User: What chemical problem does this site pose? The target is a Streptomyces RelE/ParE family toxin from a type II toxin-antitoxin system, and the binder is a minibinder.

Target: MTYEIIWEPEALAQAERFAKEDPAGVRQVFTAVDHLADDPRPDGAFGSADVLRIHVGVYRVMYEISDQQVRVSVIHLGRVR

Starting binder: EESLKELLKRFKRKVSEIDDPEDKFDLVIDFLRQLARASKDDEKLSKKIEKIFRPVYRVLDSDEPEEYSKAQVKIFERIAELIR

Predicted complex (target, then binder):
Amino acid sequence: MTYEIIWEPEALAQAERFAKEDPAGVRQVFTAVDHLADDPRPDGAFGSADVLRIHVGVYRVMYEISDQQVRVSVIHLGRVR
Amino acid sequence: EESLKELLKRFKRKVSEIDDPEDKFDLVIDFLRQLARASKDDEKLSKKIEKIFRPVYRVLDSDEPEEYSKAQVKIFERIAELIR
């Protein structure tokens, strides 16, 4: 089953900000998020049943799953200092 | 339909049963997402919930688990204030 990937505006703005300094790292974030469409609960994800986080290098991607709408919403993108 | 006060009581109880600070914080995040969904038609409430979420993101960007416990207390205080 393929989930629709939605980037909430704040999360996308954070990705754009980080991409100015680290375009390659942010590309890896987009690649990892695209994989969530086919596997929204991968082994590396942690959190609750419906709100999860994955690590992509120094980045933390927080997302919410709606199985009813078949949707993954990226709600926060952060970076470990 | 569960009231916001009853929802808060249920999540406080669940959090108190967990010892791991990161797992406790995960339940707090789940609760905040439920609040956000319940408030989507109320612009004033939605803005208040966004302000509560800001400390959550700051803690999530940290590698220090002790910060989860400190942030949990502040977040519950803000939620309780919101529901009064």
């Amino acid at each position: 089953m393929t989930y629709e990937i939605i980037w909430e505006p704040e999360a996308l703005a954070q990705a754009e900000r980080f991409a100015k300094e680290d375009p390659a790292g942010v590309r890896q974030v987009f690649t990892a998020v695209d994989h969530l469409a086919d596997d929204p609960r991968p082994d590396g994800a942690f959190g609750s049943a419906d709100v999860l986080r994955i690590h992509v290098g120094v980045y933390r991607v927080m997302y919410e799953i709606s199985d009813q709408q078949v949707r993954v919403s990226v709600i926060h993108l952060g970076r470990v200092r | 339909e569960e009231s916001l006060k009853e929802l808060l009581k249920r999540f406080k109880r669940k959090v108190s049963e967990i010892d791991d600070p990161e797992d406790k914080f995960d339940l707090v995040i789940d609760f905040l997402r439920q609040l956000a969904r319940a408030s989507k038609d109320d612009e004033k409430l939605s803005k208040k919930i966004e302000k509560i979420f800001r400390p959550v993101y700051r803690v999530l960007d940290s590698d220090e688990p002790e910060e989860y416990s400190k942030a949990q207390v502040k977040i519950f205080e803000r939620i309780a204030e919101l529901i009064r």

Reply: The site mixes charged and hydrophobic side chains across strands and loops, so a binder must cover nonpolar surface without stranding charges away from water. All structures and shifts in binding here are computed, with no measurement to confirm them.

User: What does D30A+Q34N do in binder helix 2?

Reply: The start has no reliable pose, so the original contacts are unknown. This mutant is expected to reduce affinity and also lacks a dependable pose.

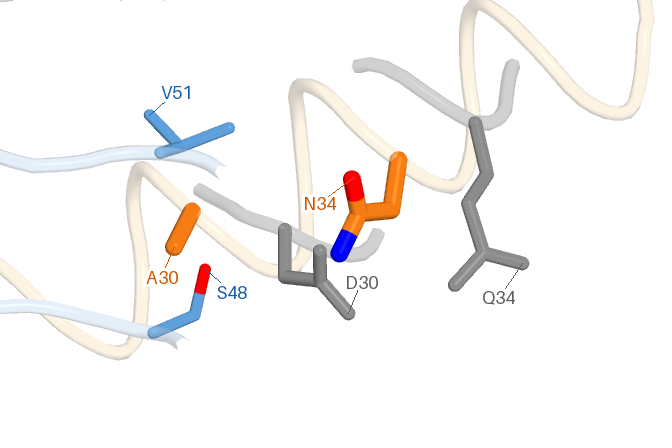
D30A+Q34N near target S48 and V51, with old side chains gray, new ones orange and target residues blue. Throughout, dashed lines are the polar contacts of just the one model drawn; a bond that most other predictions lack is treated as absent in the text.

User: And I29K+R33P, in the same helix?

Reply: Their original partners are also unknown. Affinity is expected to fall, with placement still uncertain. Proline may disrupt the helix.

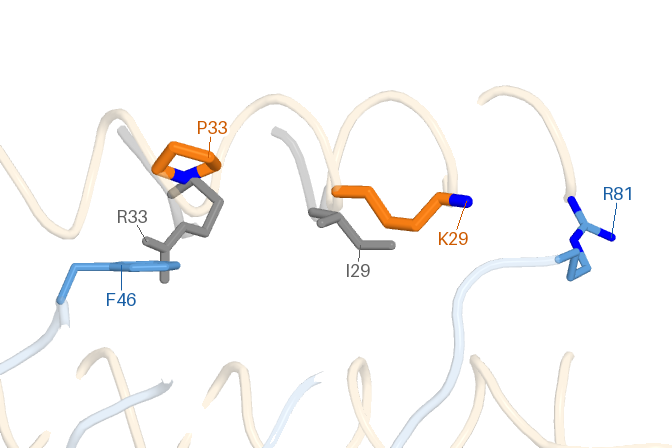
I29K+R33P near target F46 and R81, with the old binder overlaid on the new pose.

User: What about E22M+R37K?

Reply: These helix 2 residues have no assignable contacts either. The pair is expected to reduce affinity, and no trustworthy pose explains why.

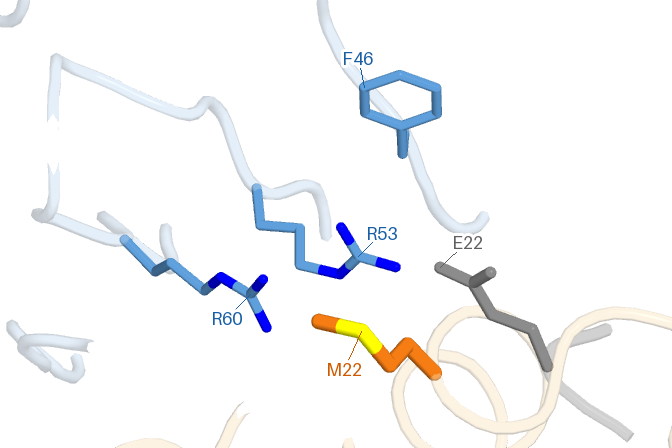
E22M near target F46, R53 and R60.

User: How does D26V+E81K fare?

Reply: D26 in helix 2 and E81 in helix 4 have no known partners. The mutant is expected to enhance affinity greatly and becomes the working design. V26 packs against target F46, R53 and M62, while K81 makes no lasting contact. Valine probably suits this nonpolar patch better than a carboxylate, though the changes are not separated.

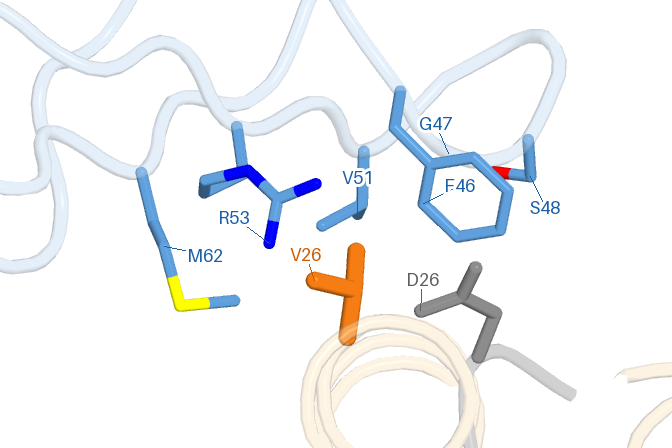
D26V among target F46, G47, S48, V51, R53 and M62.

User: What follows from adding E22R+L60K?

Reply: E22 forms salt bridges with target R53 and R60 and hydrogen-bonds to H55. Binder L60, in helix 3, packs against target M62 and H76 and makes a backbone hydrogen bond with R60. A large drop in affinity is expected, and the pose becomes unreliable. Both new positive charges may be repelled by the target's arginines.

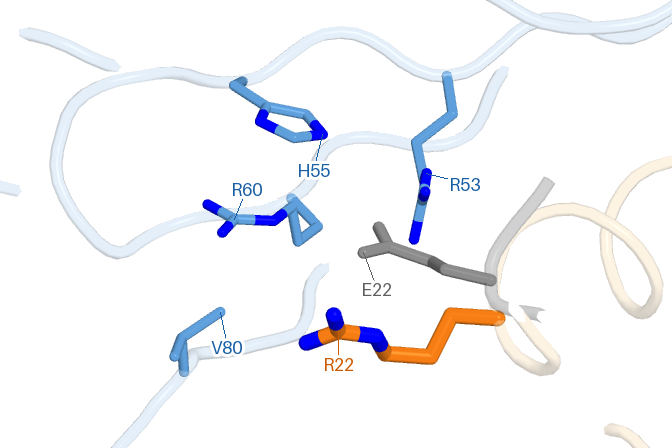
E22R near target R53, H55, R60 and V80.

User: And E22Q+D63M?

Reply: E22 holds those same salt bridges, and loop residue D63 touches target V80. This is expected to reduce affinity. Q22 merely rests against target R60, and M63 has no stable partner. Losing acids near arginines probably outweighs a new hydrogen bond from binder D61 to target Q14.

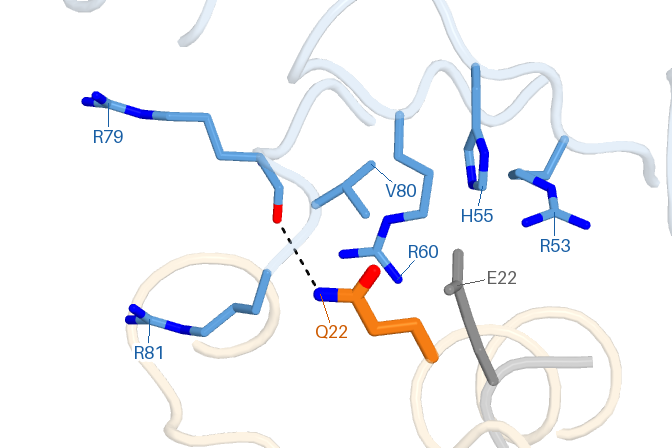
E22Q near target R53, H55, R60, R79, V80 and R81.

User: What does Q34N do alone?

Reply: Q34 has no steady target contact. Shortening it is expected to reduce affinity. N34 finds no partner either, leaving the loss unexplained.

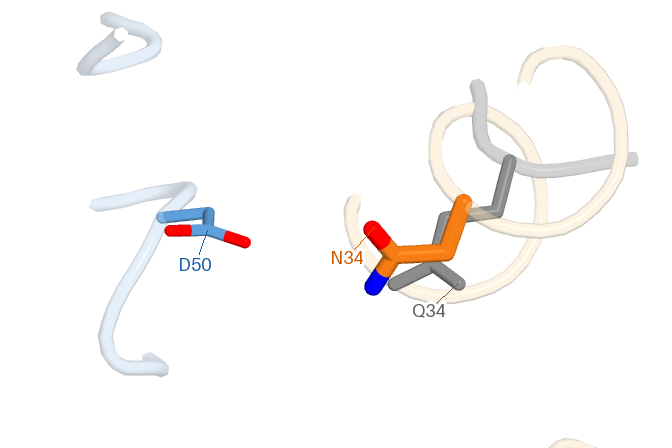
Q34N near target D50.

User: What about D30F?

Reply: D30 hydrogen-bonds to target S48 and packs against V51. The change is expected to reduce affinity sharply, and no reliable pose remains. The ring is probably too bulky here.

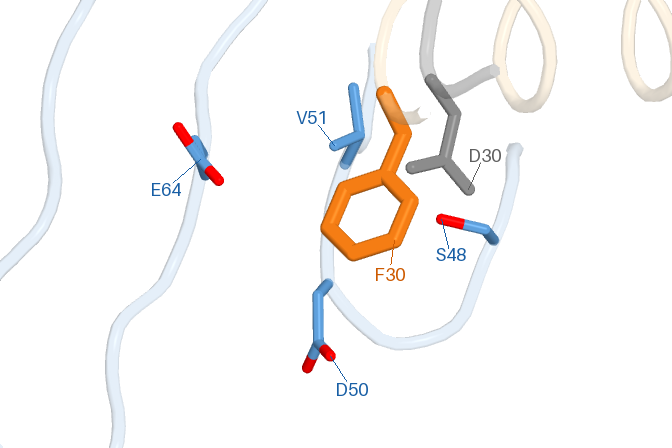
D30F near target S48, D50, V51 and E64.

User: And V26A?

Reply: V26 lies against target F46, R53 and M62. Much lower affinity is expected, with the pose uncertain. Alanine probably underfills this patch, supporting valine's role in the earlier gain.

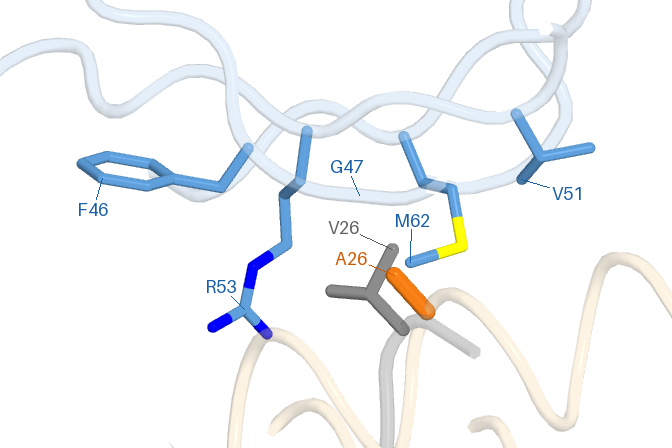
V26A among target F46, G47, V51, R53 and M62.

User: How about L27I+D30A?

Reply: L27, in helix 2, grazes target G47 and S48, while D30 contacts S48 and V51. Together the changes are expected to enhance affinity, and this becomes the working design. I27 packs against target F46 and G47, and A30 against V51. Binder R33 also reaches V51, and R37 pairs with target D50. The helix may sit more snugly, though neither change can claim sole credit.

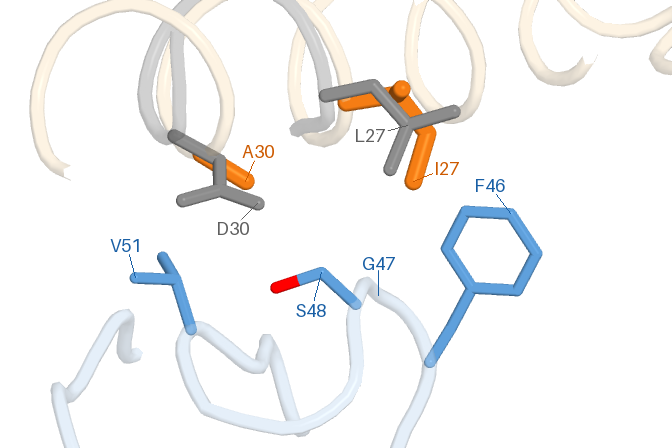
L27I+D30A near target F46, G47, S48 and V51.

User: What does A30G+L60V do?

Reply: A30 rests on target V51, and binder L60 packs against and hydrogen-bonds with target R60. The pair is expected to reduce affinity greatly. G30 only brushes V51, whereas V60 keeps its contacts and adds target M62 and H76. Glycine may lose packing and loosen the helix, but its effect is not isolated.

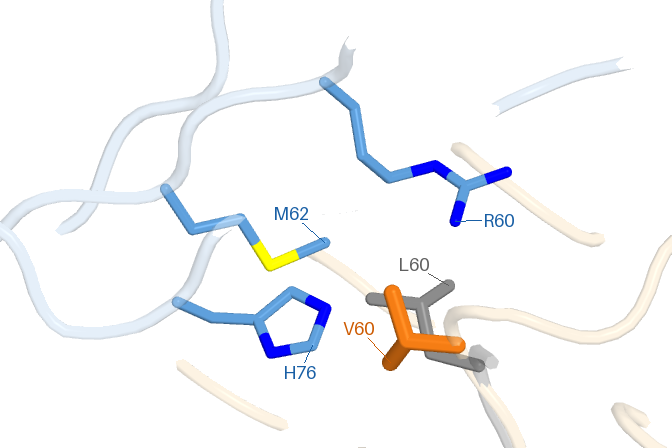
L60V near target R60, M62 and H76.

User: What about Q34N on this working design?

Reply: Q34 still has no lasting partner. The change is expected to enhance affinity greatly and is carried forward. N34 hydrogen-bonds to target D50, although binder V26 loses contact with target M62. Since Q34N fares worse in both earlier backgrounds, the shorter amide probably depends on how its neighbors position the helix.

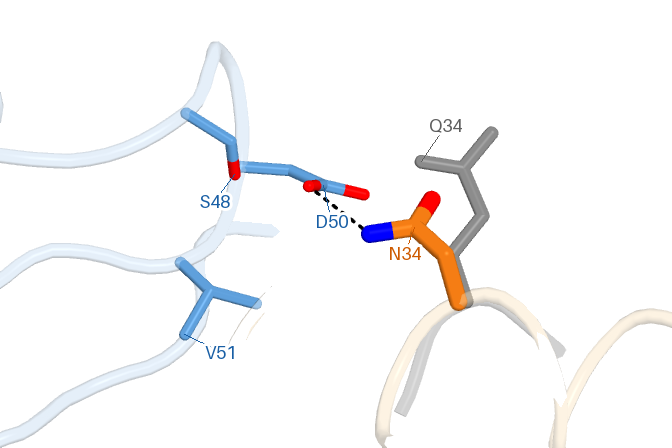
Q34N near target S48, D50 and V51.

User: And R37K+R84N?

Reply: R37 forms salt bridges with target D50 and E64, while terminal R84 has no steady contact. Affinity is expected to decline. K37 keeps both bridges and N84 stays unengaged. Arginine's broader charged group may suit the two acids better, but the contacts do not settle this.

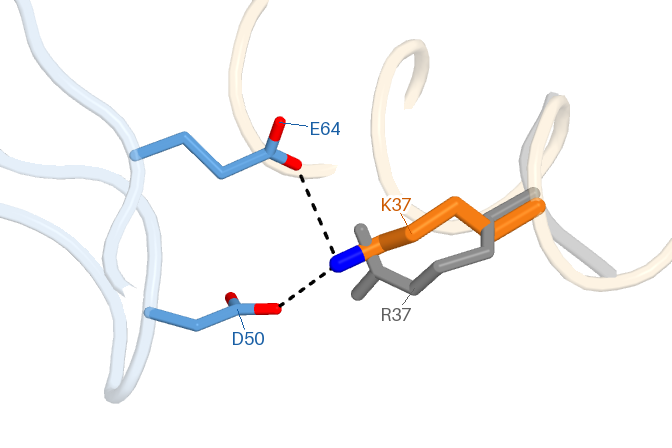
R37K near target D50 and E64.

User: What about E17K+R37K?

Reply: E17, in helix 1, has no regular partner, and R37 bridges those same acids. The mutant is expected to reduce affinity steeply. K17 stays free and K37 keeps the bridges. Binder V26 regains target M62, but binder I18 loses target F46, and binder D61 loses target R60 and H76, suggesting a shifted fit.

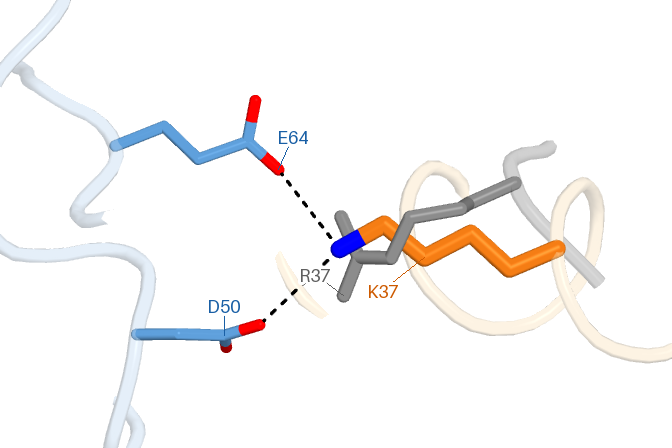
R37K beside target D50 and E64.

User: How does D19K+E50N fare?

Reply: Neither binder D19, in a loop, nor E50, in helix 3, steadily touches the target. Lower affinity is expected. The replacements make no lasting contacts, so the cause is unclear.

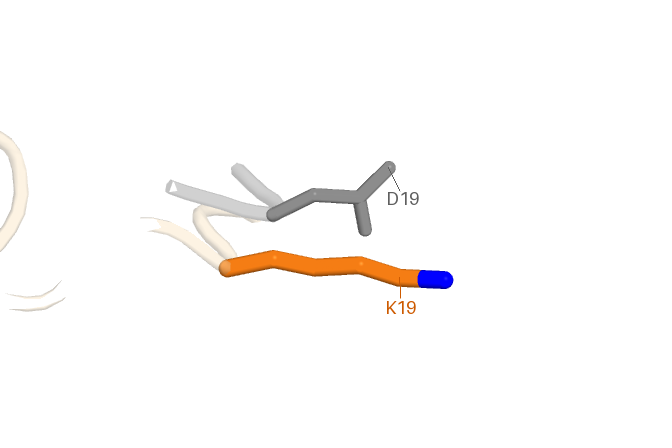
D19K, with no target residue close enough to draw.

User: And I75A in binder helix 4?

Reply: This isoleucine has no stable target contact. Trimming it is expected to reduce affinity greatly. A75 remains unengaged, but contacts shift elsewhere: binder F11 loses target S48, and binder D61 trades its salt bridge with target R60 for a hydrogen bond to Q14. The isoleucine may support the binder's fold.

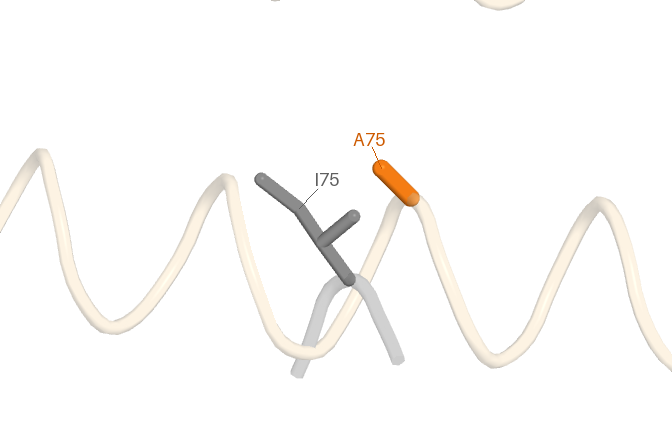
Binder I75A, with no target residue near enough to show.

User: What does F25V do?

Reply: F25, in helix 2, has no persistent target contact. A large loss of affinity is expected. V25 has none either, and binder D63 loses a salt bridge with target R60 despite new contacts elsewhere. The ring may brace the binding helix from within.

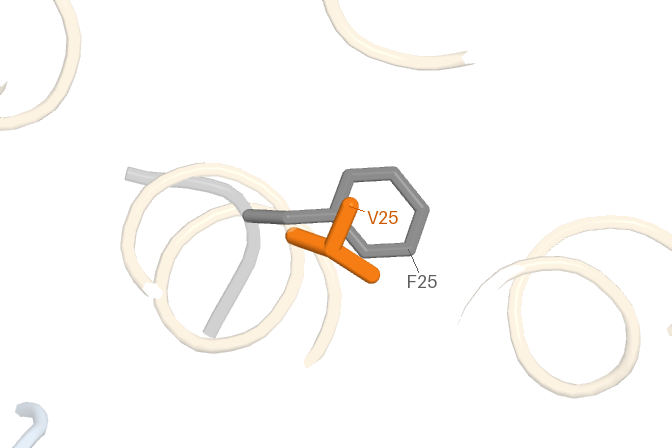
F25V, with no target residue within drawing range.

User: And E1S+K51A?

Reply: Binder E1, at the terminus, and K51, in helix 3, have no steady target partners. The pair is expected to reduce affinity sharply. Neither replacement engages the target, yet binder F11, I18 and N34 lose target S48, F46 and D50, respectively. Why these distant contacts go is unclear.

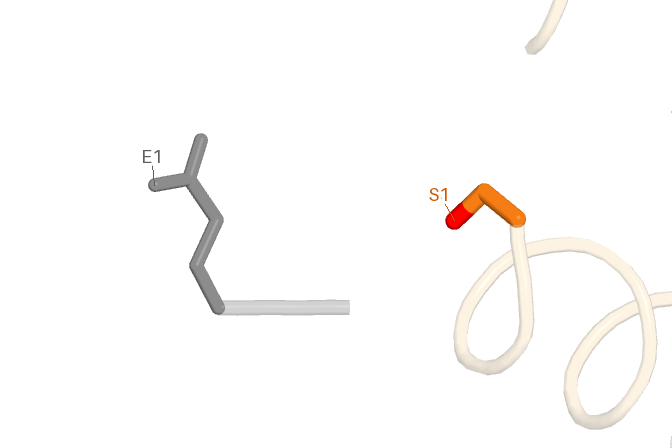
E1S, with the old binder overlaid on the new pose and no target residue close enough to draw.

User: Which design is best overall?

Reply: The working design with D26V+L27I+D30A+Q34N+E81K has a confident predicted interface and is expected to enhance affinity greatly over the start.

Final binder: EESLKELLKRFKRKVSEIDDPEDKFVIVIAFLRNLARASKDDEKLSKKIEKIFRPVYRVLDSDEPEEYSKAQVKIFERIAKLIR

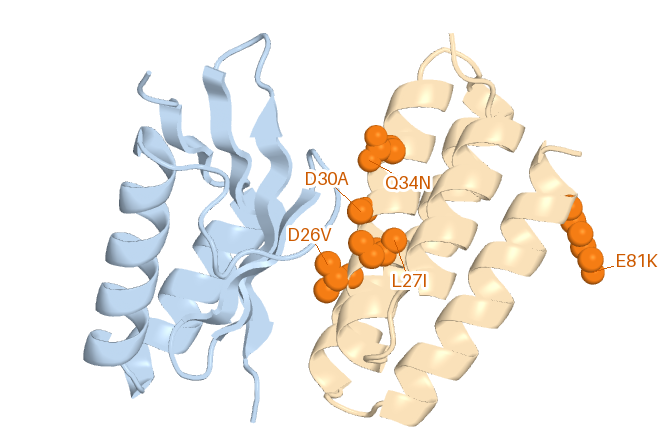
The final complex, with the target pale blue, the binder pale orange and changed side chains as orange spheres.

User: What does this target want from a binder?

Reply: The predictions favor a nonpolar center on helix 2 flanked by complementary charges. At the center, branched V26 and I27 cover target F46, I29 meets target M62, and small A30 fits against target V51.

On one flank, binder acids E22, D23, D61 and D63 pair with target R53 or R60, while binder Y57 and L60 pack against target H76 and M62. On the other, binder R33 bridges target E8 and E64, and R37 bridges target D50 and E64. Binder N34 hydrogen-bonds to target D50 and is favored only with I27 and A30 in place.

The predictions argue against alanine at binder position 26, a bulky ring at 30, and shrinking binder F25 or I75. Evidence from paired changes also cautions against losing the acid at 22, proline at 33, glycine at 30, and lysine at 37 or 60.